# Side-chain changes in a minibinder against a Capnocytophaga DUF4262 protein

The target is a DUF4262 domain-containing protein from Capnocytophaga sp. oral taxon 326, possibly one domain of it. The site combines strands, helices and loops, including the N-terminal segment.

Target sequence: MANQYINKLTSDIEKYGFGVIMVPQTDYLPSFAYTVGLWKSYKHPELITLGMPIDILHTILNTVAFEGVKKGKSIEIGKNYRGVLEKHPVQFLTVDKRNIPDYFGQAINYYQTADFPALQLIWPDDKGGIPL

Starting binder, a 92-residue helical minibinder: SAERVKKIFLEFLDGLKKYVDEEDDRNFQIVAVGFANAVSTEKYKSKDPKIKKVLEEMFIIIDNYLREPEKITNEKVYEKMKSLTEEFIKLL

Folding the sequences together gives this model.
């Protein structure tokens, strides 16, 4: 069987302006996903979200990137946004610079630095995550 | 901490082994991507050139596999990652 989940990060960045990395759960961290390329392509912070099955996290990040970032919309920290999750608003929080190396390994490899901004997508009342 | 990093790497390695044994290519690849992320994080954080070299070798194996998975079996990927993980742990 062909391996249908090939990571084509550089190709996706060239084609779509970004790619998405999905990281499965470990004993120390919930599953999470994050973007690579939004900073290079659009001068927009990279996005990270955690705490749901990785396919759902992937869909969430693609929705925000295609319907928001690529359309030139900016994100206000702490503002409630609707239309990303069916029943919950989402908010965005700044990712602490000190935590970027712990999560964004392939973004660091792509940029050859950890010096890029990132925002965490969260939602209330569930696995919206602890601020990073 | 070095002990936390060791346990994370061993957990990813165990995941690769599990999905070799189960013949589950999809989940094997998902674990492999996560492992490459952990490798990249530790390569950035380390200041030891010997550790960085081992981590770079680990990344290259997974990256090559994901680009051309037909050129190497999942079992062989697991074996190479196991050997390099053991070397990495000795350097911690």
């Amino acid at each position: 069987m062909a391996n249908q989940y090939i990571n084509k990060l550089t190709s996706d960045i060239e084609k779509y302006g970004f790619g998405v990395i999905m990281v499965p759960q470990t004993d120390y961290l919930p599953s999470f996903a994050y973007t690579v390329g939004l900073w290079k392509s659009y001068k927009h912070p990279e996005l990270i979200t955690l705490g749901m099955p990785i396919d759902i996290l992937h869909t969430i990040l693609n929705t925000v990137a295609f319907e928001g970032v690529k359309k030139g919309k900016s994100i206000e920290i702490g503002k409630n946004y609707r239309g990303v999750l069916e029943k919950h608003p989402v908010q965005f929080l700044t990712v602490d610079k000190r935590n970027i190396p712990d999560y964004f390994g392939q973004a660091i490899n792509y940029y050859q630095t950890a010096d890029f901004p990132a925002l965490q997508l969260i939602w209330p009342d569930d696995k919206g995550g602890i601020p990073l | 901490s070095a002990e936390r990093v060791k346990k994370i790497f061993l957990e990813f390695l165990d995941g690769l082994k599990k999905y070799v044994d189960e013949e589950d290519d999809r989940n094997f690849q998902i674990v492999a991507v996560g492992f490459a992320n952990a490798v990249s994080t530790e390569k950035y954080k380390s200041k030891d050139p010997k550790i960085k070299k081992v981590l770079e070798e680990m990344f290259i194996i997974i990256d090559n596999y994901l680009r051309e998975p037909e050129k190497i079996t999942n079992e062989k990927v697991y074996e190479k990652m196991k050997s390099l993980t053991e070397e990495f742990i000795k350097l911690l």

Binder helix 1 lies against the target loop around T26, D27 and Y28. Helix 2 runs from target Y5 and D55, across V23 and Y34, to the stretch beginning at P101.

All structures and effects come from comparing computed models, not from measurement. Each mutant is made from, and compared with, the best design so far, called the template. Changes always refer to binder residues.

## 1. N37Q

N37Q is predicted to bind far worse, and no reliable complex is modelled. In helix 2, binder N37 packs against target V23 and Y34 and hydrogen-bonds to Y34 and the backbone of Y103, G105 and Q106. Glutamine keeps the amide, but its extra methylene probably pushes it out of register with these partners.

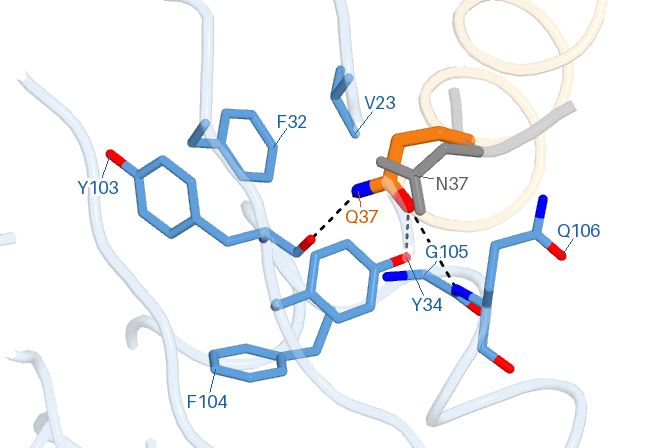
N37Q near target Y34, Y103, G105 and Q106, with the old side chain gray, the new one orange and target residues blue. Here and below, any dashes link polar atoms that lie close in one sampled model; the description keeps to bonds found in a majority of the models.

## 2. E11N

Predicted affinity decreases sharply with E11N, leaving the binder's placement uncertain. Binder E11, in helix 1, touches target T26 and D27 and hydrogen-bonds to the D27 backbone. Asparagine removes a like-charge pairing with D27 but is also shorter. The contacts alone do not establish why the effect is so large.

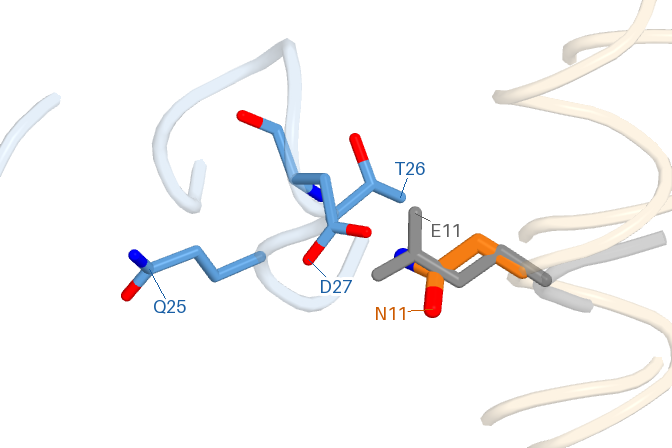
E11N beside target Q25, T26 and D27.

## 3. S40N+S83K

S40N+S83K comes out ahead in the prediction and becomes the template. In helix 2, binder S40 rests only on target G105, whereas N40 also reaches N109 and hydrogen-bonds to Q106. Position 83, in helix 4, has no consistent target contact in either form. The longer amide at 40 is the likelier contributor, though it is not tested alone.

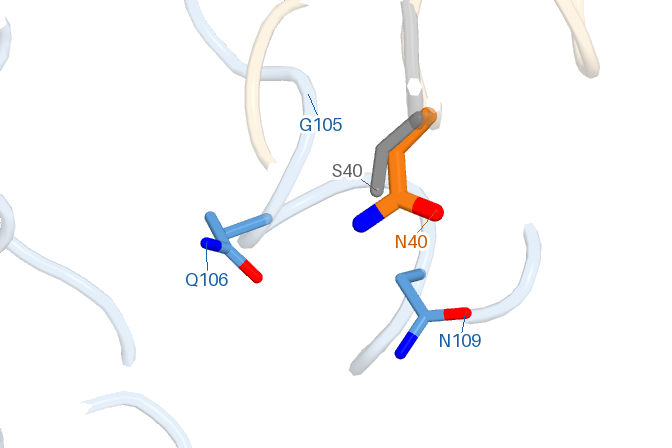
S40N with target G105, Q106 and N109.

## 4. K45S

K45S is predicted to be severely damaging, with no dependable binding mode. Binder K45, in helix 2, forms a salt bridge with target D102. Serine has neither the charge nor the reach, suggesting that this ion pair helps anchor the helix.

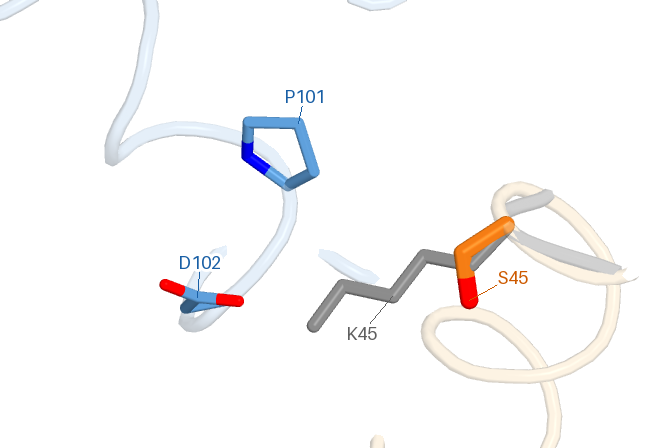
K45S overlaid on the template's pose, near target P101 and D102.

## 5. R26K+N37I

R26K+N37I falls far behind in the prediction and cannot be docked with confidence. Binder R26, in helix 2, forms a salt bridge with target D55, which lysine could in principle retain. Isoleucine cannot make the side-chain hydrogen bonds of binder N37, making it the stronger suspect.

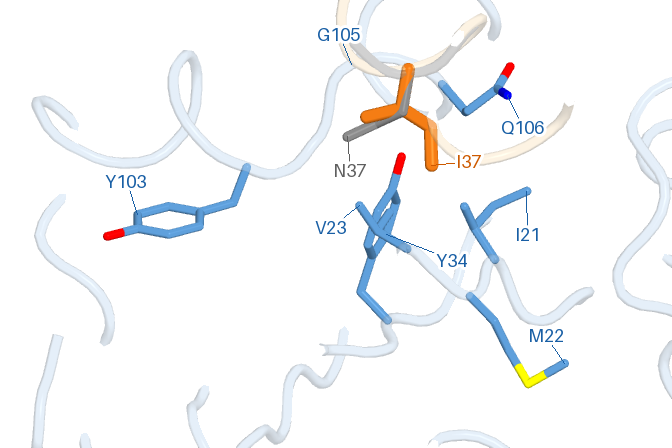
N37I overlaid on the template's pose, among target V23, Y34, Y103 and Q106.

## 6. T41I

T41I is predicted to bind far better and is carried forward. Binder T41, in helix 2, hydrogen-bonds to the backbone of target P101 and touches D102. Isoleucine gives up that bond and packs against both D102 and Y103. This spot appears to reward added nonpolar surface more than a hydroxyl group.

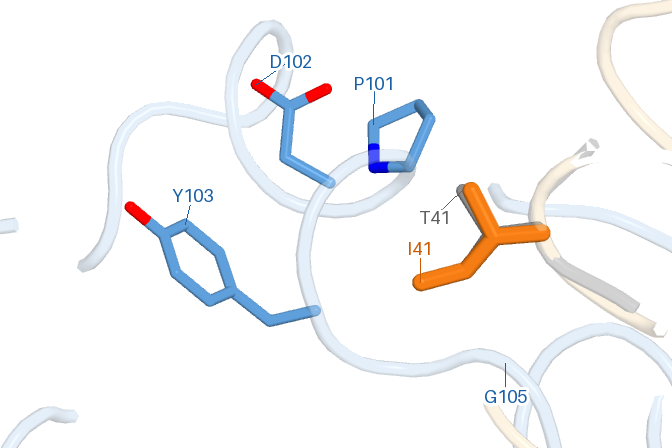
T41I with target P101, D102, Y103 and G105.

## 7. F59Y+R67D

Predicted affinity increases with F59Y+R67D, and both helix 3 changes enter the template. Binder F59 only grazes the target, while the hydroxyl of Y59 hydrogen-bonds to target N109. Binder R67 lies against target N7, whereas D67 forms a salt bridge with K8, complementing its positive charge. Binder D25 also gains packing against target A2 and Y5, and binder Q29 a hydrogen bond to the target N3 backbone. Either change, or both, could be responsible.

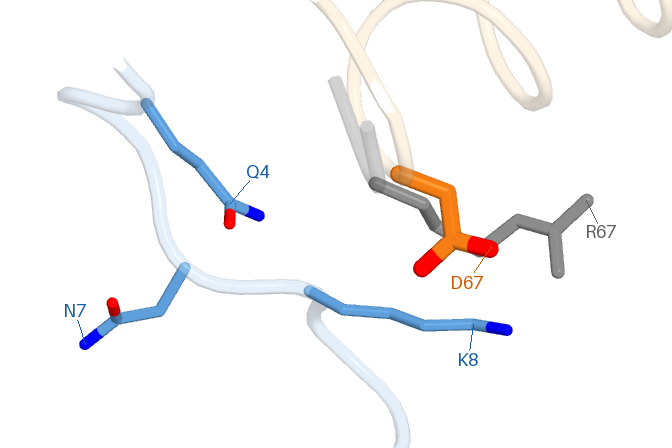
R67D with target Q4, N7 and K8.

## 8. K7Q+E11Q

K7Q+E11Q is predicted to be tolerated, without displacing the template. In helix 1, binder Q7 packs against target Y28 as lysine does. Binder Q11 keeps the backbone hydrogen bond to target D27 and replaces the like-charge pairing with another hydrogen bond, but loses contact with T26. Neither original charge seems essential.

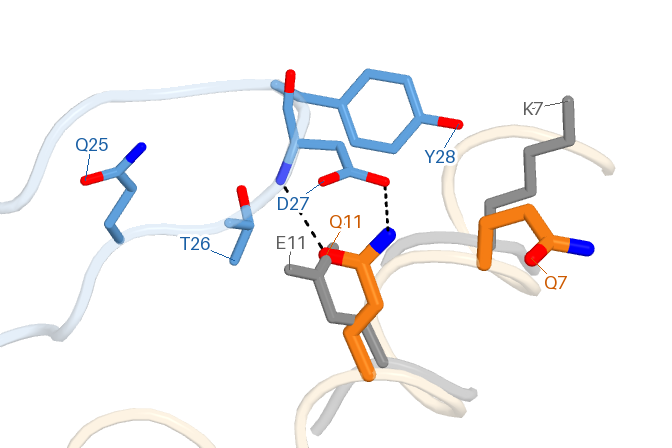
K7Q and E11Q along target T26, D27 and Y28.

## 9. K7A+N37L

K7A+N37L is predicted to bind much worse, and the model settles on no clear pose. Alanine shortens the binder side chain that lies on target Y28. Leucine resembles binder N37 in size but cannot hydrogen-bond to target Y34 or the nearby backbone. The loss fits the other position 37 mutants, although K7A may contribute.

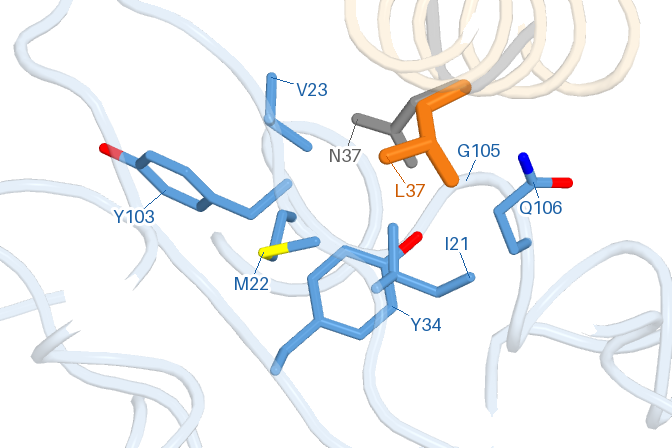
N37L overlaid on the template's pose, among target V23, Y34, Y103 and Q106.

## 10. G34V+K43Y

With G34V+K43Y, predicted affinity decreases steeply and the complex is poorly defined. In helix 2, binder G34 lightly touches target M22, V23 and P24, and binder K43 brushes target N109. Valine may crowd the strand where glycine allows close approach, but an effect of the tyrosine cannot be excluded.

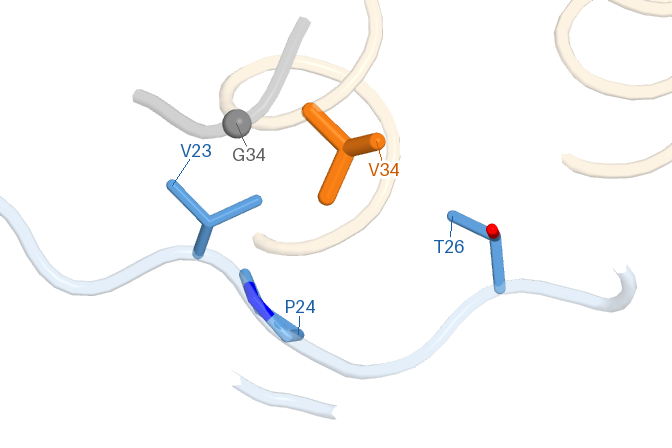
G34V facing target V23, P24 and T26.

## 11. I8L+R26Y

I8L+R26Y comes out about level in the prediction and is not retained. Binder position 8, in helix 1, shifts its packing from target Y28 to T26. Binder Y26 stays against target Y5 and replaces the D55 salt bridge with a hydrogen bond. Nearby, binder I30 and I41 gain packing while N40 loses its bond to target Q106, so gains and losses may cancel.

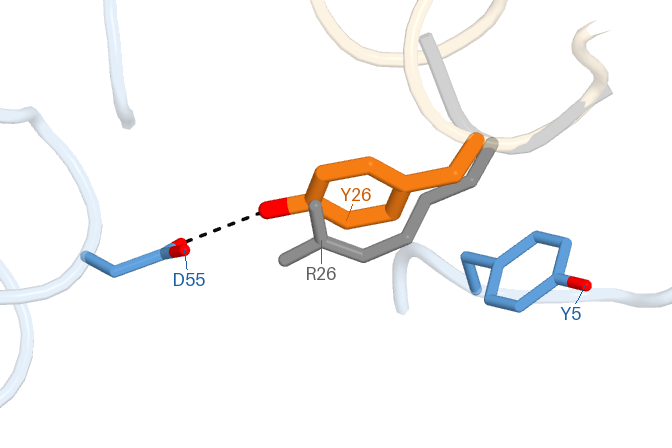
R26Y with target Y5 and D55.

## 12. R26M+V31I

Predicted affinity is essentially unchanged by R26M+V31I, and the template stands. Binder M26 preserves packing against target Y5 but cannot pair with D55, suggesting that this salt bridge is dispensable. The larger I31, also in helix 2, makes fuller contact with target P24, while binder F12 loses its contact there.

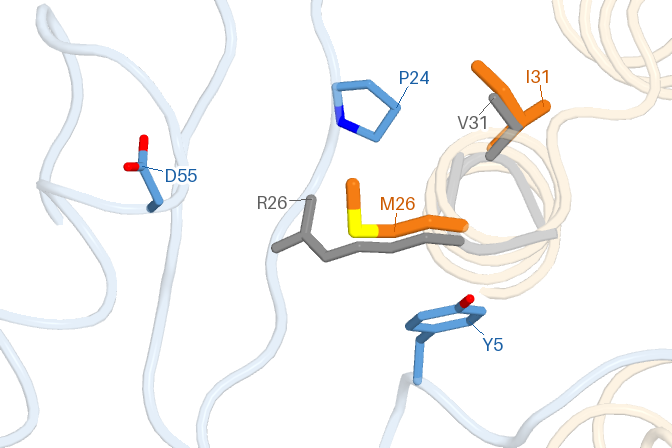
R26M and V31I with target Y5, P24 and D55.

## 13. A36S+I41Y

A36S+I41Y comes out far behind in the prediction. Binder position 36, in helix 2, only skims target Q106 in either form. Binder Y41 packs against target P101 and D102 and hydrogen-bonds to D102, but loses the Y103 contact of isoleucine. Binder K45 also loses its P101 contact and D102 salt bridge. The bulky ring plausibly displaces this lysine, echoing K45S, though I41Y is not tested alone.

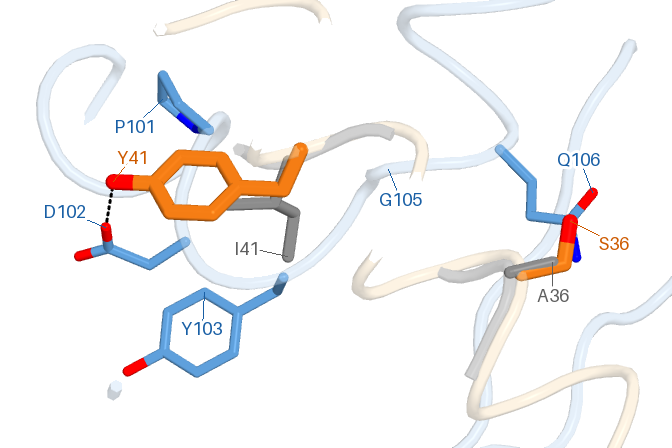
A36S and I41Y with target P101, D102, Y103 and Q106.

## 14. R4K+E70L

R4K+E70L is predicted to be neutral and is not adopted. Binder K4, in helix 1, packs against target Y28 as arginine does. In the loop after helix 3, binder E70 grazes target M1 and A2, whereas leucine packs against M1 and N3. The target's terminus may be too mobile for this packing to count.

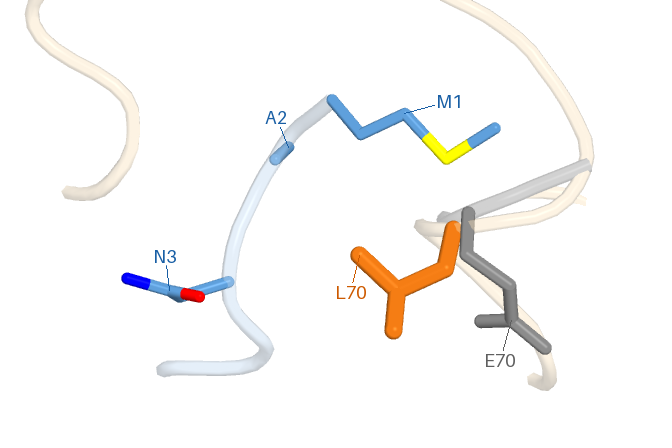
E70L with target M1, A2 and N3.

## 15. E11T

E11T is predicted to bind about as well as the template, which is kept. Binder T11 only brushes target T26, losing both the backbone hydrogen bond to D27 and the like-charge pairing. That bond is apparently unnecessary here, so short reach alone is a poor explanation for E11N, which was made on the starting design.

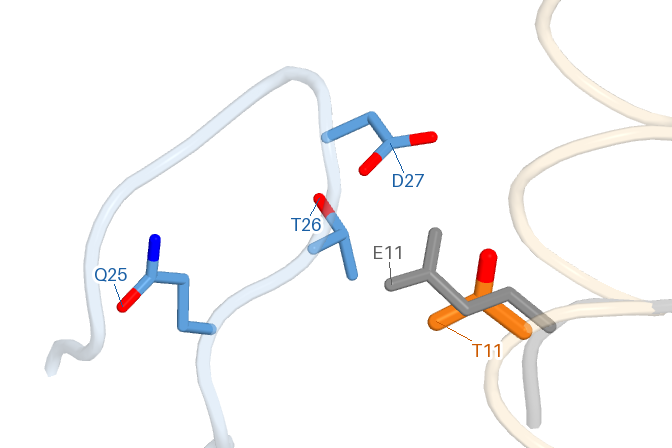
E11T beside target Q25, T26 and D27.

## 16. R4F+L66Y

The prediction places R4F+L66Y roughly even with the template, so neither change is kept. Binder F4 still lies against target Y28. In helix 3, binder Y66 retains a hydrogen bond from its own backbone to target Q4 and adds packing against I6. Both positions seem to have room for an aromatic ring.

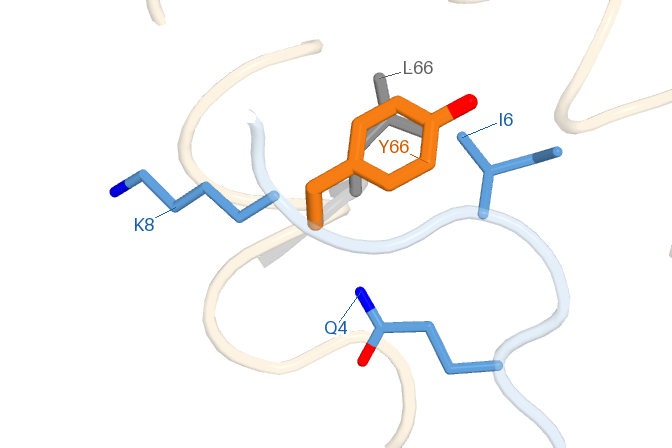
L66Y with target Q4, I6 and K8.

## 17. E11N+N37R

E11N+N37R is predicted to be highly damaging, and no credible pose emerges. Arginine probably cannot fit where binder N37 meets target V23, Y34 and the neighbouring backbone. E11N again alters the contact with target D27 and was already unfavourable alone in the prediction, so the two effects cannot be separated.

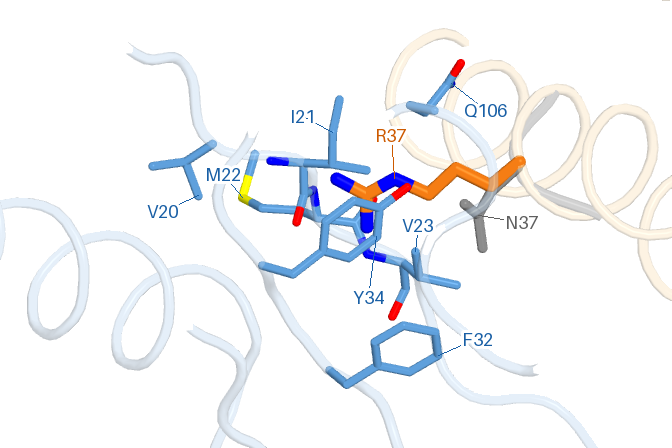
N37R overlaid on the template's pose, near target V23, F32, Y34 and Q106.

## 18. R26G+A36G

R26G+A36G leaves predicted affinity about the same and the template in place. Binder G26 loses the salt bridge with target D55 and most contact with Y5, while position 36 remains marginal. Binder N40 and Y59 also lose their hydrogen bonds, although K43 gains one to target N109. The contacts do not fully explain this tolerance.

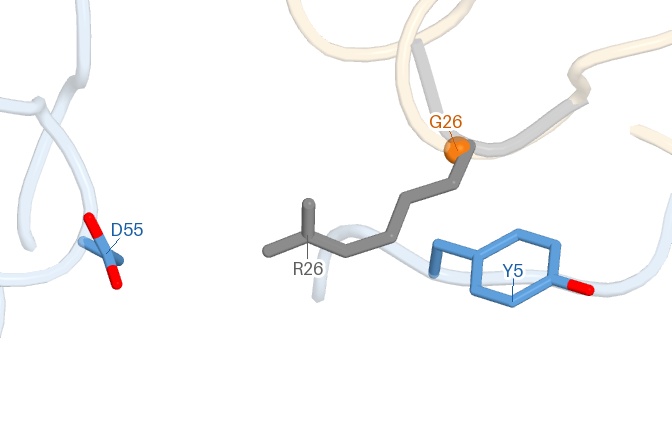
R26G with target Y5 and D55.

## 19. E70R+K71E

E70R+K71E is predicted to be tolerated but brings no advantage. Binder R70 packs against target M1, and binder E71 loses the faint M1 contact of lysine. These loop residues lie at the interface edge, where charge appears to matter little.

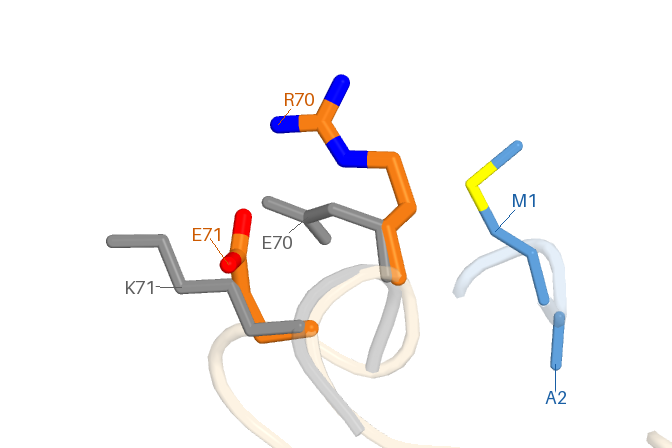
E70R and K71E near target M1 and A2.

## Final design and interface preferences

The best design is mutant 7, carrying S40N+T41I+F59Y+R67D+S83K. It has a confidently modelled interface and is predicted to bind far better than the start.

Final sequence: SAERVKKIFLEFLDGLKKYVDEEDDRNFQIVAVGFANAVNIEKYKSKDPKIKKVLEEMYIIIDNYLDEPEKITNEKVYEKMKKLTEEFIKLL

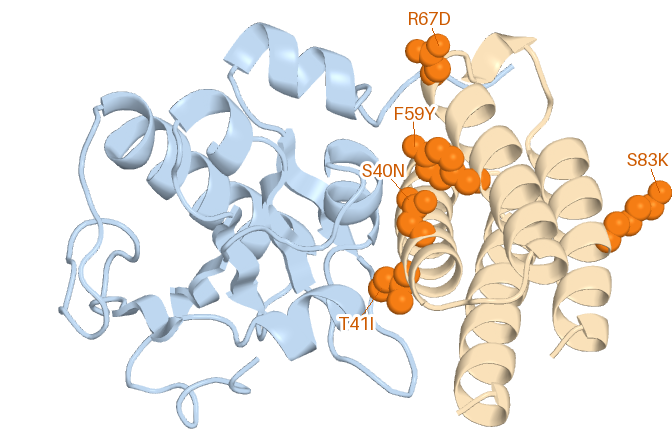
The final complex, with the target pale blue, the binder pale orange and side chains that differ from the start as orange spheres.

The predictions favor an interface built on binder helix 2. They call for asparagine at 37 to hydrogen-bond with target Y34 and the backbone of Y103, G105 and Q106, isoleucine at 41 against target D102 and Y103, and lysine at 45 to pair with D102. With less certainty, since these changes came in pairs, they favor N40 near target Q106, Y59 near N109 and D67 opposite K8.

Binder positions 4, 26 and 70 accept varied side chains in the models, and position 11 accepts glutamine or threonine. The predictions argue against replacing N37, removing the K45 side chain's charge and reach, or placing asparagine at 11. More tentatively, they disfavor a large ring at 41 and added bulk at 34, where glycine sits close to the target strand.